# Substitutions in a minibinder against 4-carboxymuconolactone decarboxylase

The target is 4-carboxymuconolactone decarboxylase from Gammaproteobacteria.

Target sequence: MKTRRQRGEEIRREVMSDPFVDRALNNSNDFDAPLQELVMETAWGTVWDRDDLPRATRSLVTIAMLAAMKCSNELKGHVRGALRNGCSVEEIRGVLLHAVPYIGAPASLEAFRSAREVIEEFEKAQQADAE

Starting binder sequence: QRLSRYFSKISDPDLRRAFRRQLRAQGLPTEPIDYSDPRTLKAFSRAVRVLIFDMYLDAKRKGGGGSSSSAYSDDDKNYITI

The two are predicted to dock like this:
Amino acid sequence: MKTRRQRGEEIRREVMSDPFVDRALNNSNDFDAPLQELVMETAWGTVWDRDDLPRATRSLVTIAMLAAMKCSNELKGHVRGALRNGCSVEEIRGVLLHAVPYIGAPASLEAFRSAREVIEEFEKAQQADAE
Amino acid sequence: QRLSRYFSKISDPDLRRAFRRQLRAQGLPTEPIDYSDPRTLKAFSRAVRVLIFDMYLDAKRKGGGGSSSSAYSDDDKNYITI
């Protein structure tokens, strides 16, 4: 039987990638390692492990909350996670557009800049592969 | 028709794992896979694109951008420099 910590790491790697998780854990020190463990258990091992929403939907919800809080670094990570986790570019745009009347233009512009950076990188990767 | 320069690096086991991940992400069955659902083919296409993206990012990290310890980037927090 897997602990919440073990299950959390498994889900986090599936959604965000192995390199992302490796960096998060490898870059932590004594000060912030407890945060990584708490995030692994409570978010990834508990909330993300629920079956009442598909994982793709959870990514879109997460993107909306991060845009509202102006957490641009985390937003870029989760836009990448959303692309890995079954969301389309159209769905990501739709979530960010939906947020505009609720969070205002300045926060929305910041979120679009962050998302655009990741989406352009994703599209560049596809173009390079086709060439 | 174009040839993918990353195509030769995708293995069958990696593709199979990515495909099942996409199916689970969409709430689609994995055992057995429902090939009659049009979303199944879409999940496969997404899996291929995600593997390509992961390989691209891995190559970019190894090839050039990982020098700055002073500017930790949220670009996947690895090799995407700010």

All structures and outcomes described here are computed predictions, and none comes from an experiment.

## R49->S/F53->R

In binder helix 2, R49 rests against target F122 and Q126 and hydrogen-bonds to Q126 through its backbone, while F53 packs against target R80, E121 and F122. The variant scores below the starting design, which remains the baseline. No reliable binding pose emerges. Serine probably covers too little surface, and arginine may be repelled by target R80, but the two effects cannot be separated.

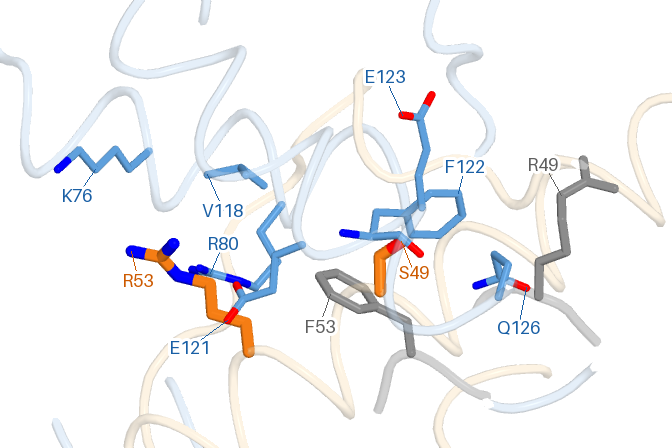
F53->R/R49->S on the earlier pose, with old side chains gray, new ones orange and target residues, including R80, E121, F122 and Q126, blue. Each close-up shows one of several predicted models, with close polar atoms joined by dashes; a bond that most other predictions lack is treated as absent in the text.

## R2->I/A25->T

Binder R2, in the N-terminal loop, touches target A130. A25, in helix 1, lies against target N85 and forms a backbone-to-backbone hydrogen bond with target A56. These substitutions are expected to hurt. The binder can no longer be placed with confidence, possibly because branched threonine crowds a site where the backbones meet.

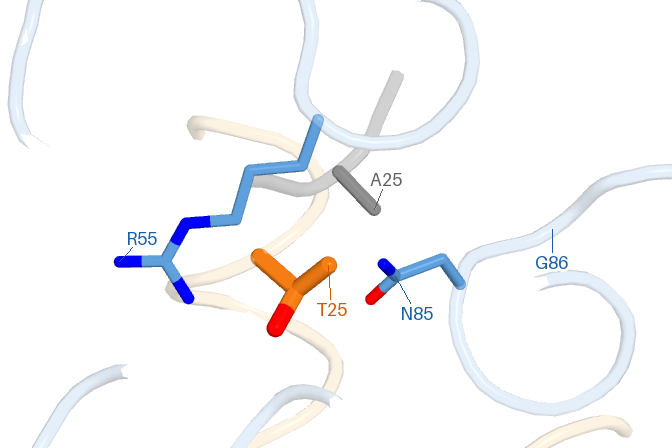
A25->T beside target R55, N85 and G86.

## F7->E/D74->E

Binder F7, in the N-terminal loop, has no stable target contact, and D74, in helix 3, only grazes target N73. The variant scores level with the baseline and is not kept. Binder E7 gains a backbone hydrogen bond to target D129, perhaps offset by repulsion between the two carboxylates. Binder E74 finds no lasting partner.

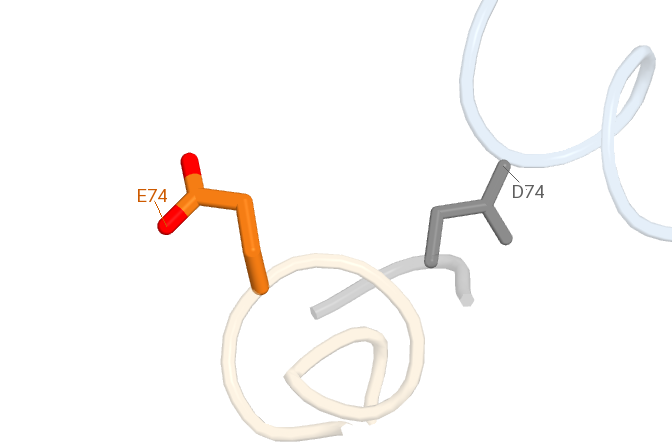
D74->E, with the old binder laid onto the new pose and no target residue near enough to draw.

## D74->K/K77->S

Both residues lie in binder helix 3, where D74 brushes target N73 and K77 brushes target N27 and N73. The predicted effect is neutral, and the baseline stands. Binder K74 makes no stable contact, and S77 only just reaches target R23. Tolerance of a charge reversal suggests that position 74 is peripheral.

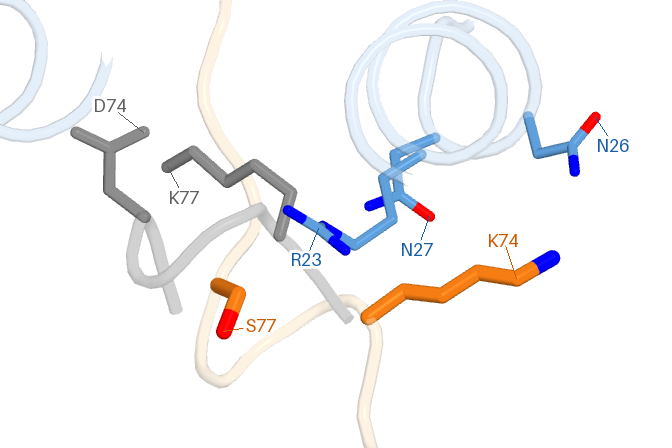
D74->K/K77->S near target R23, N26 and N27, with the old binder laid onto the new pose.

## A25->G/Y79->S

Binder A25 contacts target N85 and the backbone of target A56, while Y79, in the C-terminal loop, lightly touches target R23. This variant scores far above the baseline and replaces it.

Binder G25 forms backbone hydrogen bonds with both target R55 and A56, and binder R21 and Q22 gain bonds to the backbone of target R84 and L83, respectively. Binder S79 merely grazes target N73. Removing the alanine methyl group plausibly lets helix 1 settle closer, although neither substitution is tested alone.

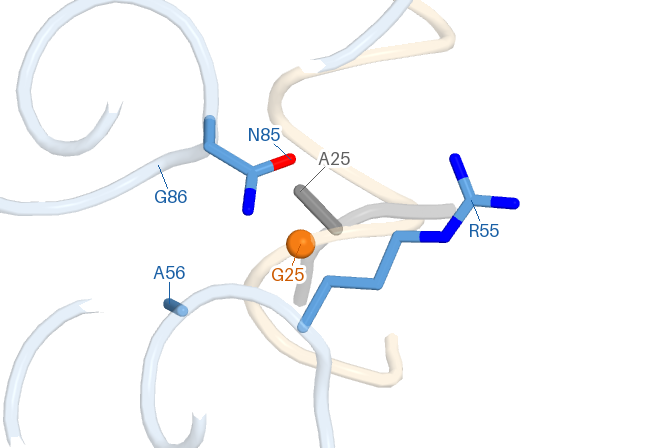
A25->G among target R55, A56, N85 and G86.

## R24->P/I52->V

R24, in binder helix 1, packs against target R55, with its positive charge near both that residue and target R7. I52, in helix 2, contacts target D129. The pair is expected to hurt substantially.

Binder V52 still meets target Q126 and D129, but P24 has no stable contact. Binder G25 loses its bond to target A56, and R21 loses its packing on target E14 and its bond to target R84. Proline, which lacks an amide hydrogen, may distort this part of helix 1.

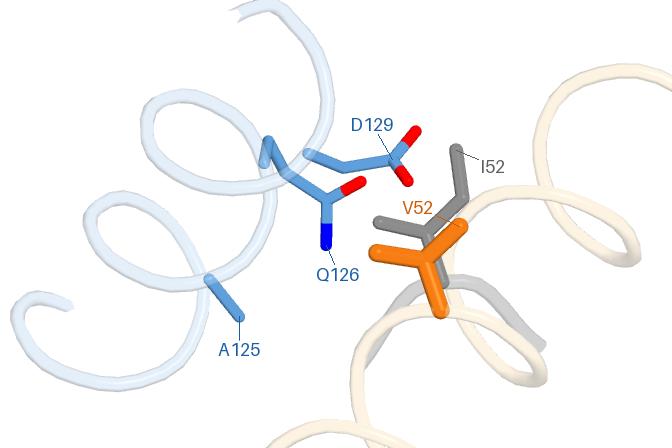
I52->V beside target A125, Q126 and D129.

## K77->P/T81->G

Binder K77 makes marginal contact with target N27, and the backbone of T81, in the C-terminal loop, hydrogen-bonds to target R12. The variant scores about the same as the baseline and is set aside. Binder P77 stays marginal, while G81 trades the bond for faint contacts with target R12, F20, W44 and H78. Gains elsewhere, including a hydrogen bond from binder D76 to target N73, may compensate.

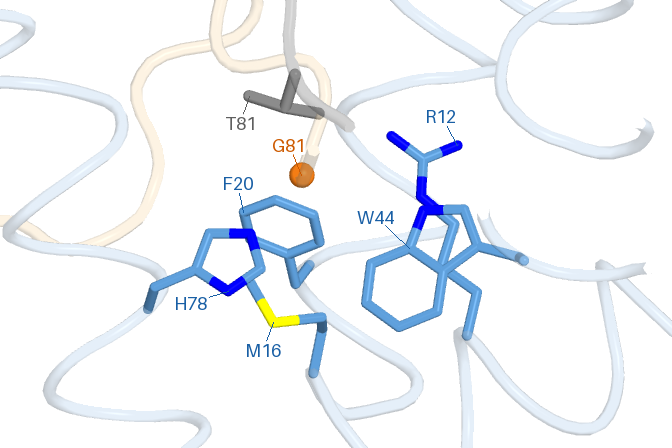
T81->G near target R12, F20, W44 and H78, with the old binder laid onto the new pose.

## R24->Y/G27->V

Binder R24 lies against target R55, and G27, in the loop after helix 1, skims target P54. The result scores far below the baseline. No dependable pose is predicted, so contacts cannot explain the drop. Tyrosine may be too bulky here, or valine may resist a turn that glycine allows.

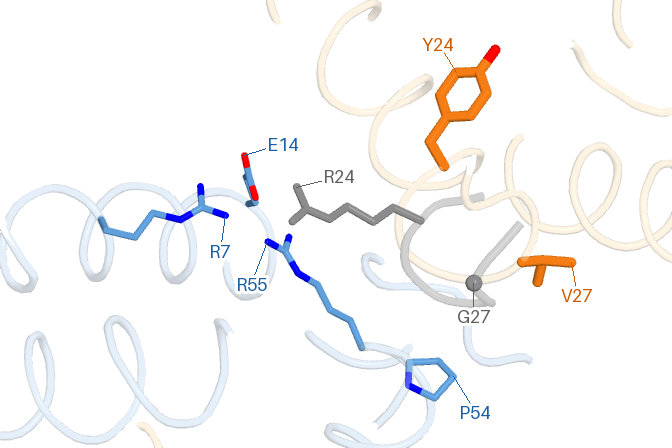
R24->Y/G27->V on the earlier pose, with target R7, E14, P54 and R55.

## R24->Q/I82->V

Binder R24 sits near the like charges of target R7 and R55, and the C-terminal I82 packs against target V39. These substitutions are expected to help, and both enter the baseline.

Binder Q24 only brushes target R55, and the V82 backbone hydrogen-bonds to target H78. Binder R21 and I52 gain packing on target R84 and A125, respectively. Neutral, flexible glutamine likely relieves repulsion while preserving the helix, though valine may also contribute.

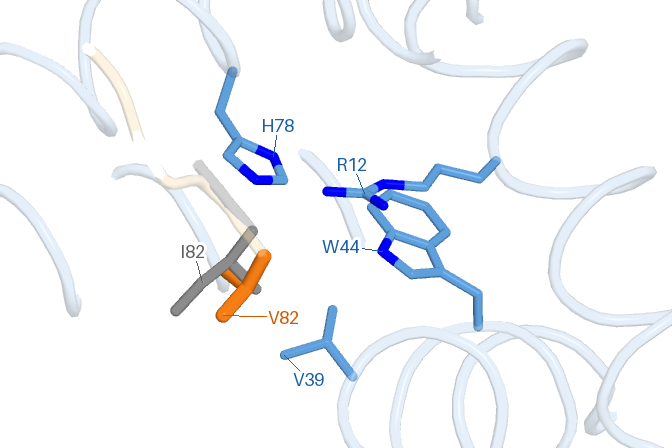
I82->V with target R12, V39, W44 and H78.

## D75->G/D76->N

In binder helix 3, D75 forms a salt bridge with target K76 but lies near the acidic target E117. Binder D76 forms salt bridges with target R23 and R80. The variant scores below the baseline. Binder N76 still packs against target R23 and hydrogen-bonds to it, but the salt bridges are gone and G75 hardly reaches the target. This basic patch appears to prefer an acidic partner, and glycine may also loosen the helix.

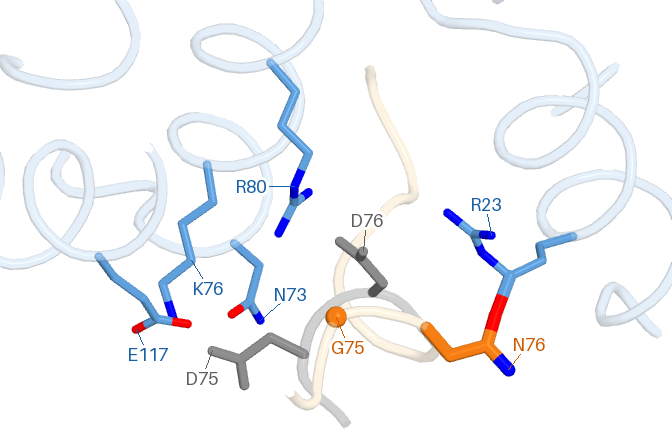
D75->G/D76->N with target R23, K76, R80 and E117.

## R49->L/Y56->K

Binder R49 contacts target F122 and Q126, while Y56, further along helix 2, lies across target E121, K124, A125 and A128. Together the substitutions are expected to hurt greatly. The complex has no trustworthy pose. Leucine lacks the reach of arginine and lysine lacks the flat ring of tyrosine, so either could weaken packing along the target's last helix.

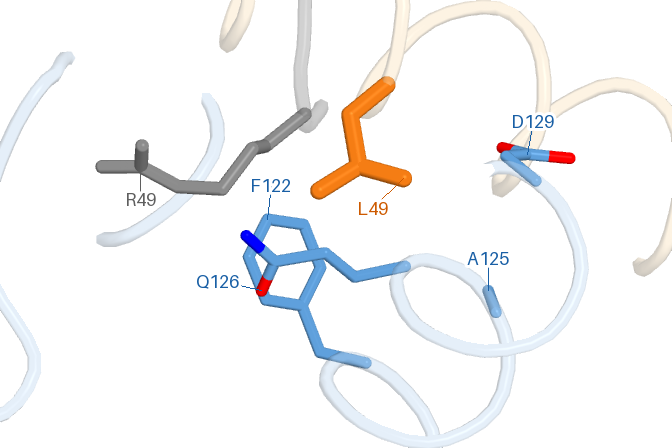
R49->L beside target F122, A125, Q126 and D129.

## D54->P/D76->M

D54, in binder helix 2, forms a salt bridge with target R84, and binder D76 pairs with target R23 and R80. The variant scores far below the baseline, and its position on the target is uncertain. Neither new side chain can form a salt bridge, and a mid-helix proline probably disturbs the neighboring binder F53 and Y56.

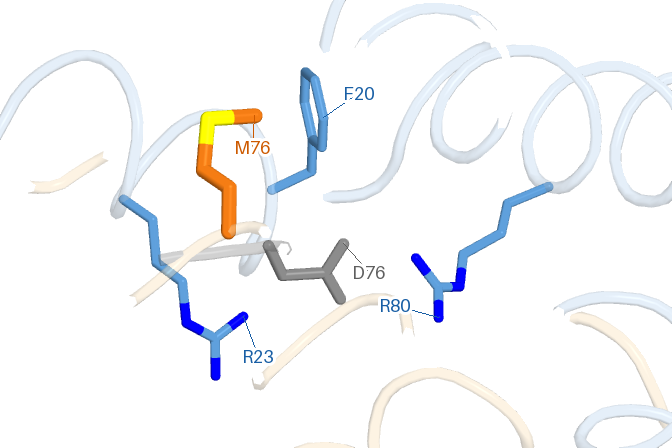
D76->M near target F20, R23 and R80.

## R5->A/I52->S

The backbone of binder R5, in the N-terminal loop, hydrogen-bonds to target D129, and binder I52 packs against target A125, Q126 and D129. This pair is expected to hurt.

Binder S52 hydrogen-bonds to target D129 but no longer covers A125 or Q126. Binder A5 has no stable contact, and Y6 and F7 lose the backbone bonds to target D129 that they make in the baseline. Reduced packing, release of the loop, or both may be responsible.

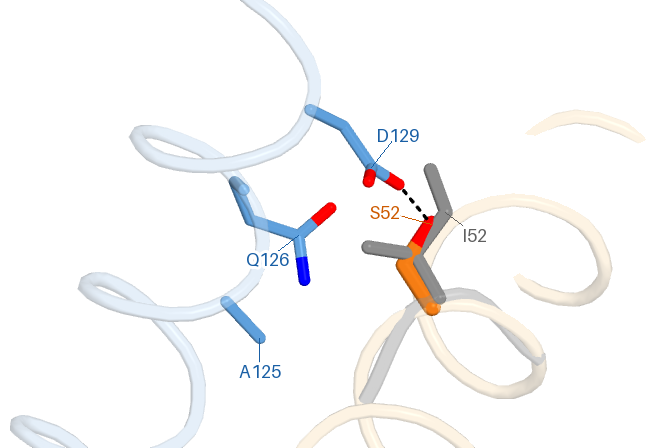
I52->S beside target A125, Q126 and D129.

## G25->I/D76->Y

Binder G25 bonds to the backbone of target A56, and binder D76 pairs with target R23 and R80. With both replaced, the design scores far below the baseline.

The pose shifts. Binder I25 rests on target N85 without the A56 bond, Y76 has no lasting contact, and binder Y6 and F7 let go of target D129. Isoleucine likely holds the backbones apart, although the lost salt bridges may matter as much.

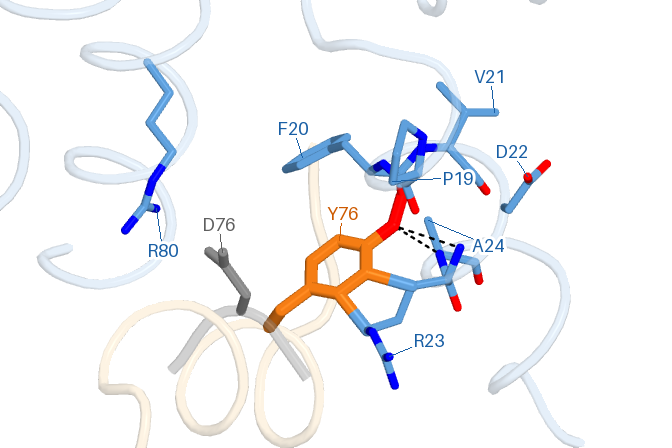
D76->Y near target P19, F20, R23 and R80.

## R5->K/F7->S

In the baseline, binder R5 and F7 both hydrogen-bond to target D129 through their backbones. The variant scores above the baseline, and both substitutions are carried forward. Binder K5 and S7 keep those bonds, and the S7 side chain adds its own. A small, neutral hydroxyl suits a carboxylate and may explain the gain, though its effect is not separated from that of lysine.

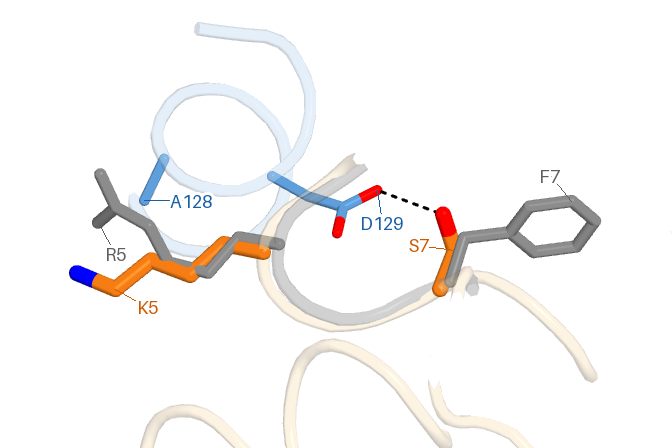
R5->K/F7->S beside target A128 and D129.

## R61->K/V82->I

R61, in binder helix 2, lies near the like charge of target R23. Binder V82 now only skims target V39, A43, W44 and W48. The substitutions are expected neither to help nor to hurt, and are not retained. Binder K61 has no stable contact, while I82 packs against target E74 and makes a backbone bond to target H78. These contacts bring no evident benefit, suggesting that either branched residue serves at position 82.

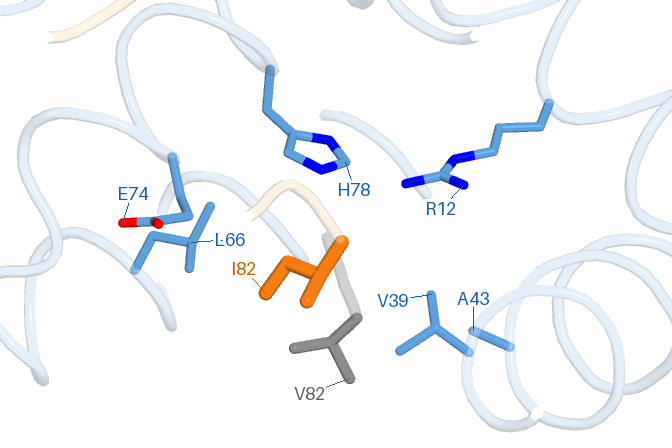
V82->I with target V39, A43, E74 and H78.

## K5->W/Y72->L

Binder K5 bonds through its backbone to target D129, and Y72, in helix 3, grazes target E121. The variant scores below the baseline. Neither new residue holds a target contact, and binder V50 loses its packing on target L83. Like alanine, tryptophan at position 5 lacks the D129 bond, so a positive charge may help position the loop.

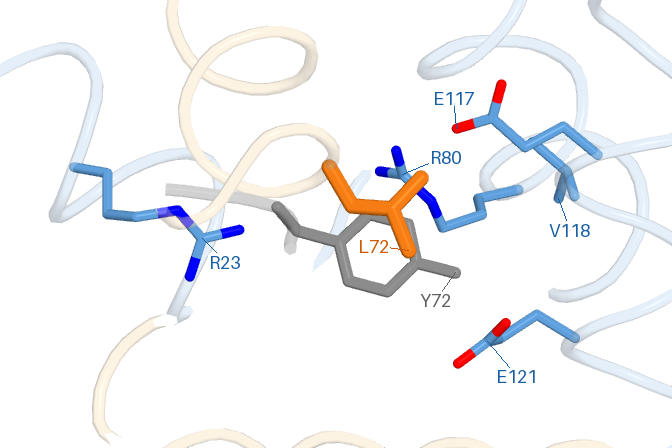
Y72->L near target R23, R80, E117 and E121.

## The final design and what the target favors

The best design carries R5->K/F7->S/R24->Q/A25->G/Y79->S/I82->V. It scores far above the start, and its interface is predicted with confidence.

Final binder sequence: QRLSKYSSKISDPDLRRAFRRQLQGQGLPTEPIDYSDPRTLKAFSRAVRVLIFDMYLDAKRKGGGGSSSSAYSDDDKNSITV

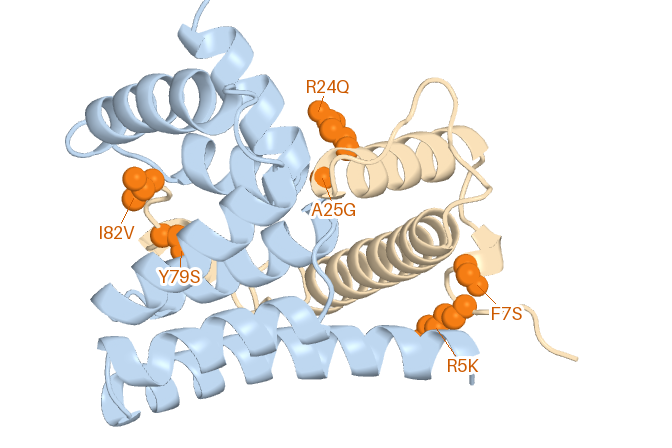
The final complex, with the target pale blue, the binder pale orange and side chains that differ from the start as orange spheres.

Because every variant pairs two substitutions, preferences at single positions are inferences. In binder helix 2, the predictions favor large side chains: R49, I52 and the aromatic F53 and Y56 together cover the target's last helix from V118 to D129. They also favor keeping acidic binder D54 and D76 opposite target R84 and R23.

In binder helix 1, R21, Q22 and G25 hydrogen-bond to the target backbone at L83, R84 and A56. The predictions favor glycine at binder position 25 and neutral glutamine at 24, beside the target's arginines. Around target D129, they favor a basic residue at binder position 5 and a small hydrogen-bond donor at 7.

Binder positions 61, 74, 77, 81 and 82 appear tolerant. The changes predicted to be worth avoiding are proline within helix 1 or 2, added bulk at 25 or 27, loss of packing surface on helix 2, and removal of the acids that face the target's basic residues.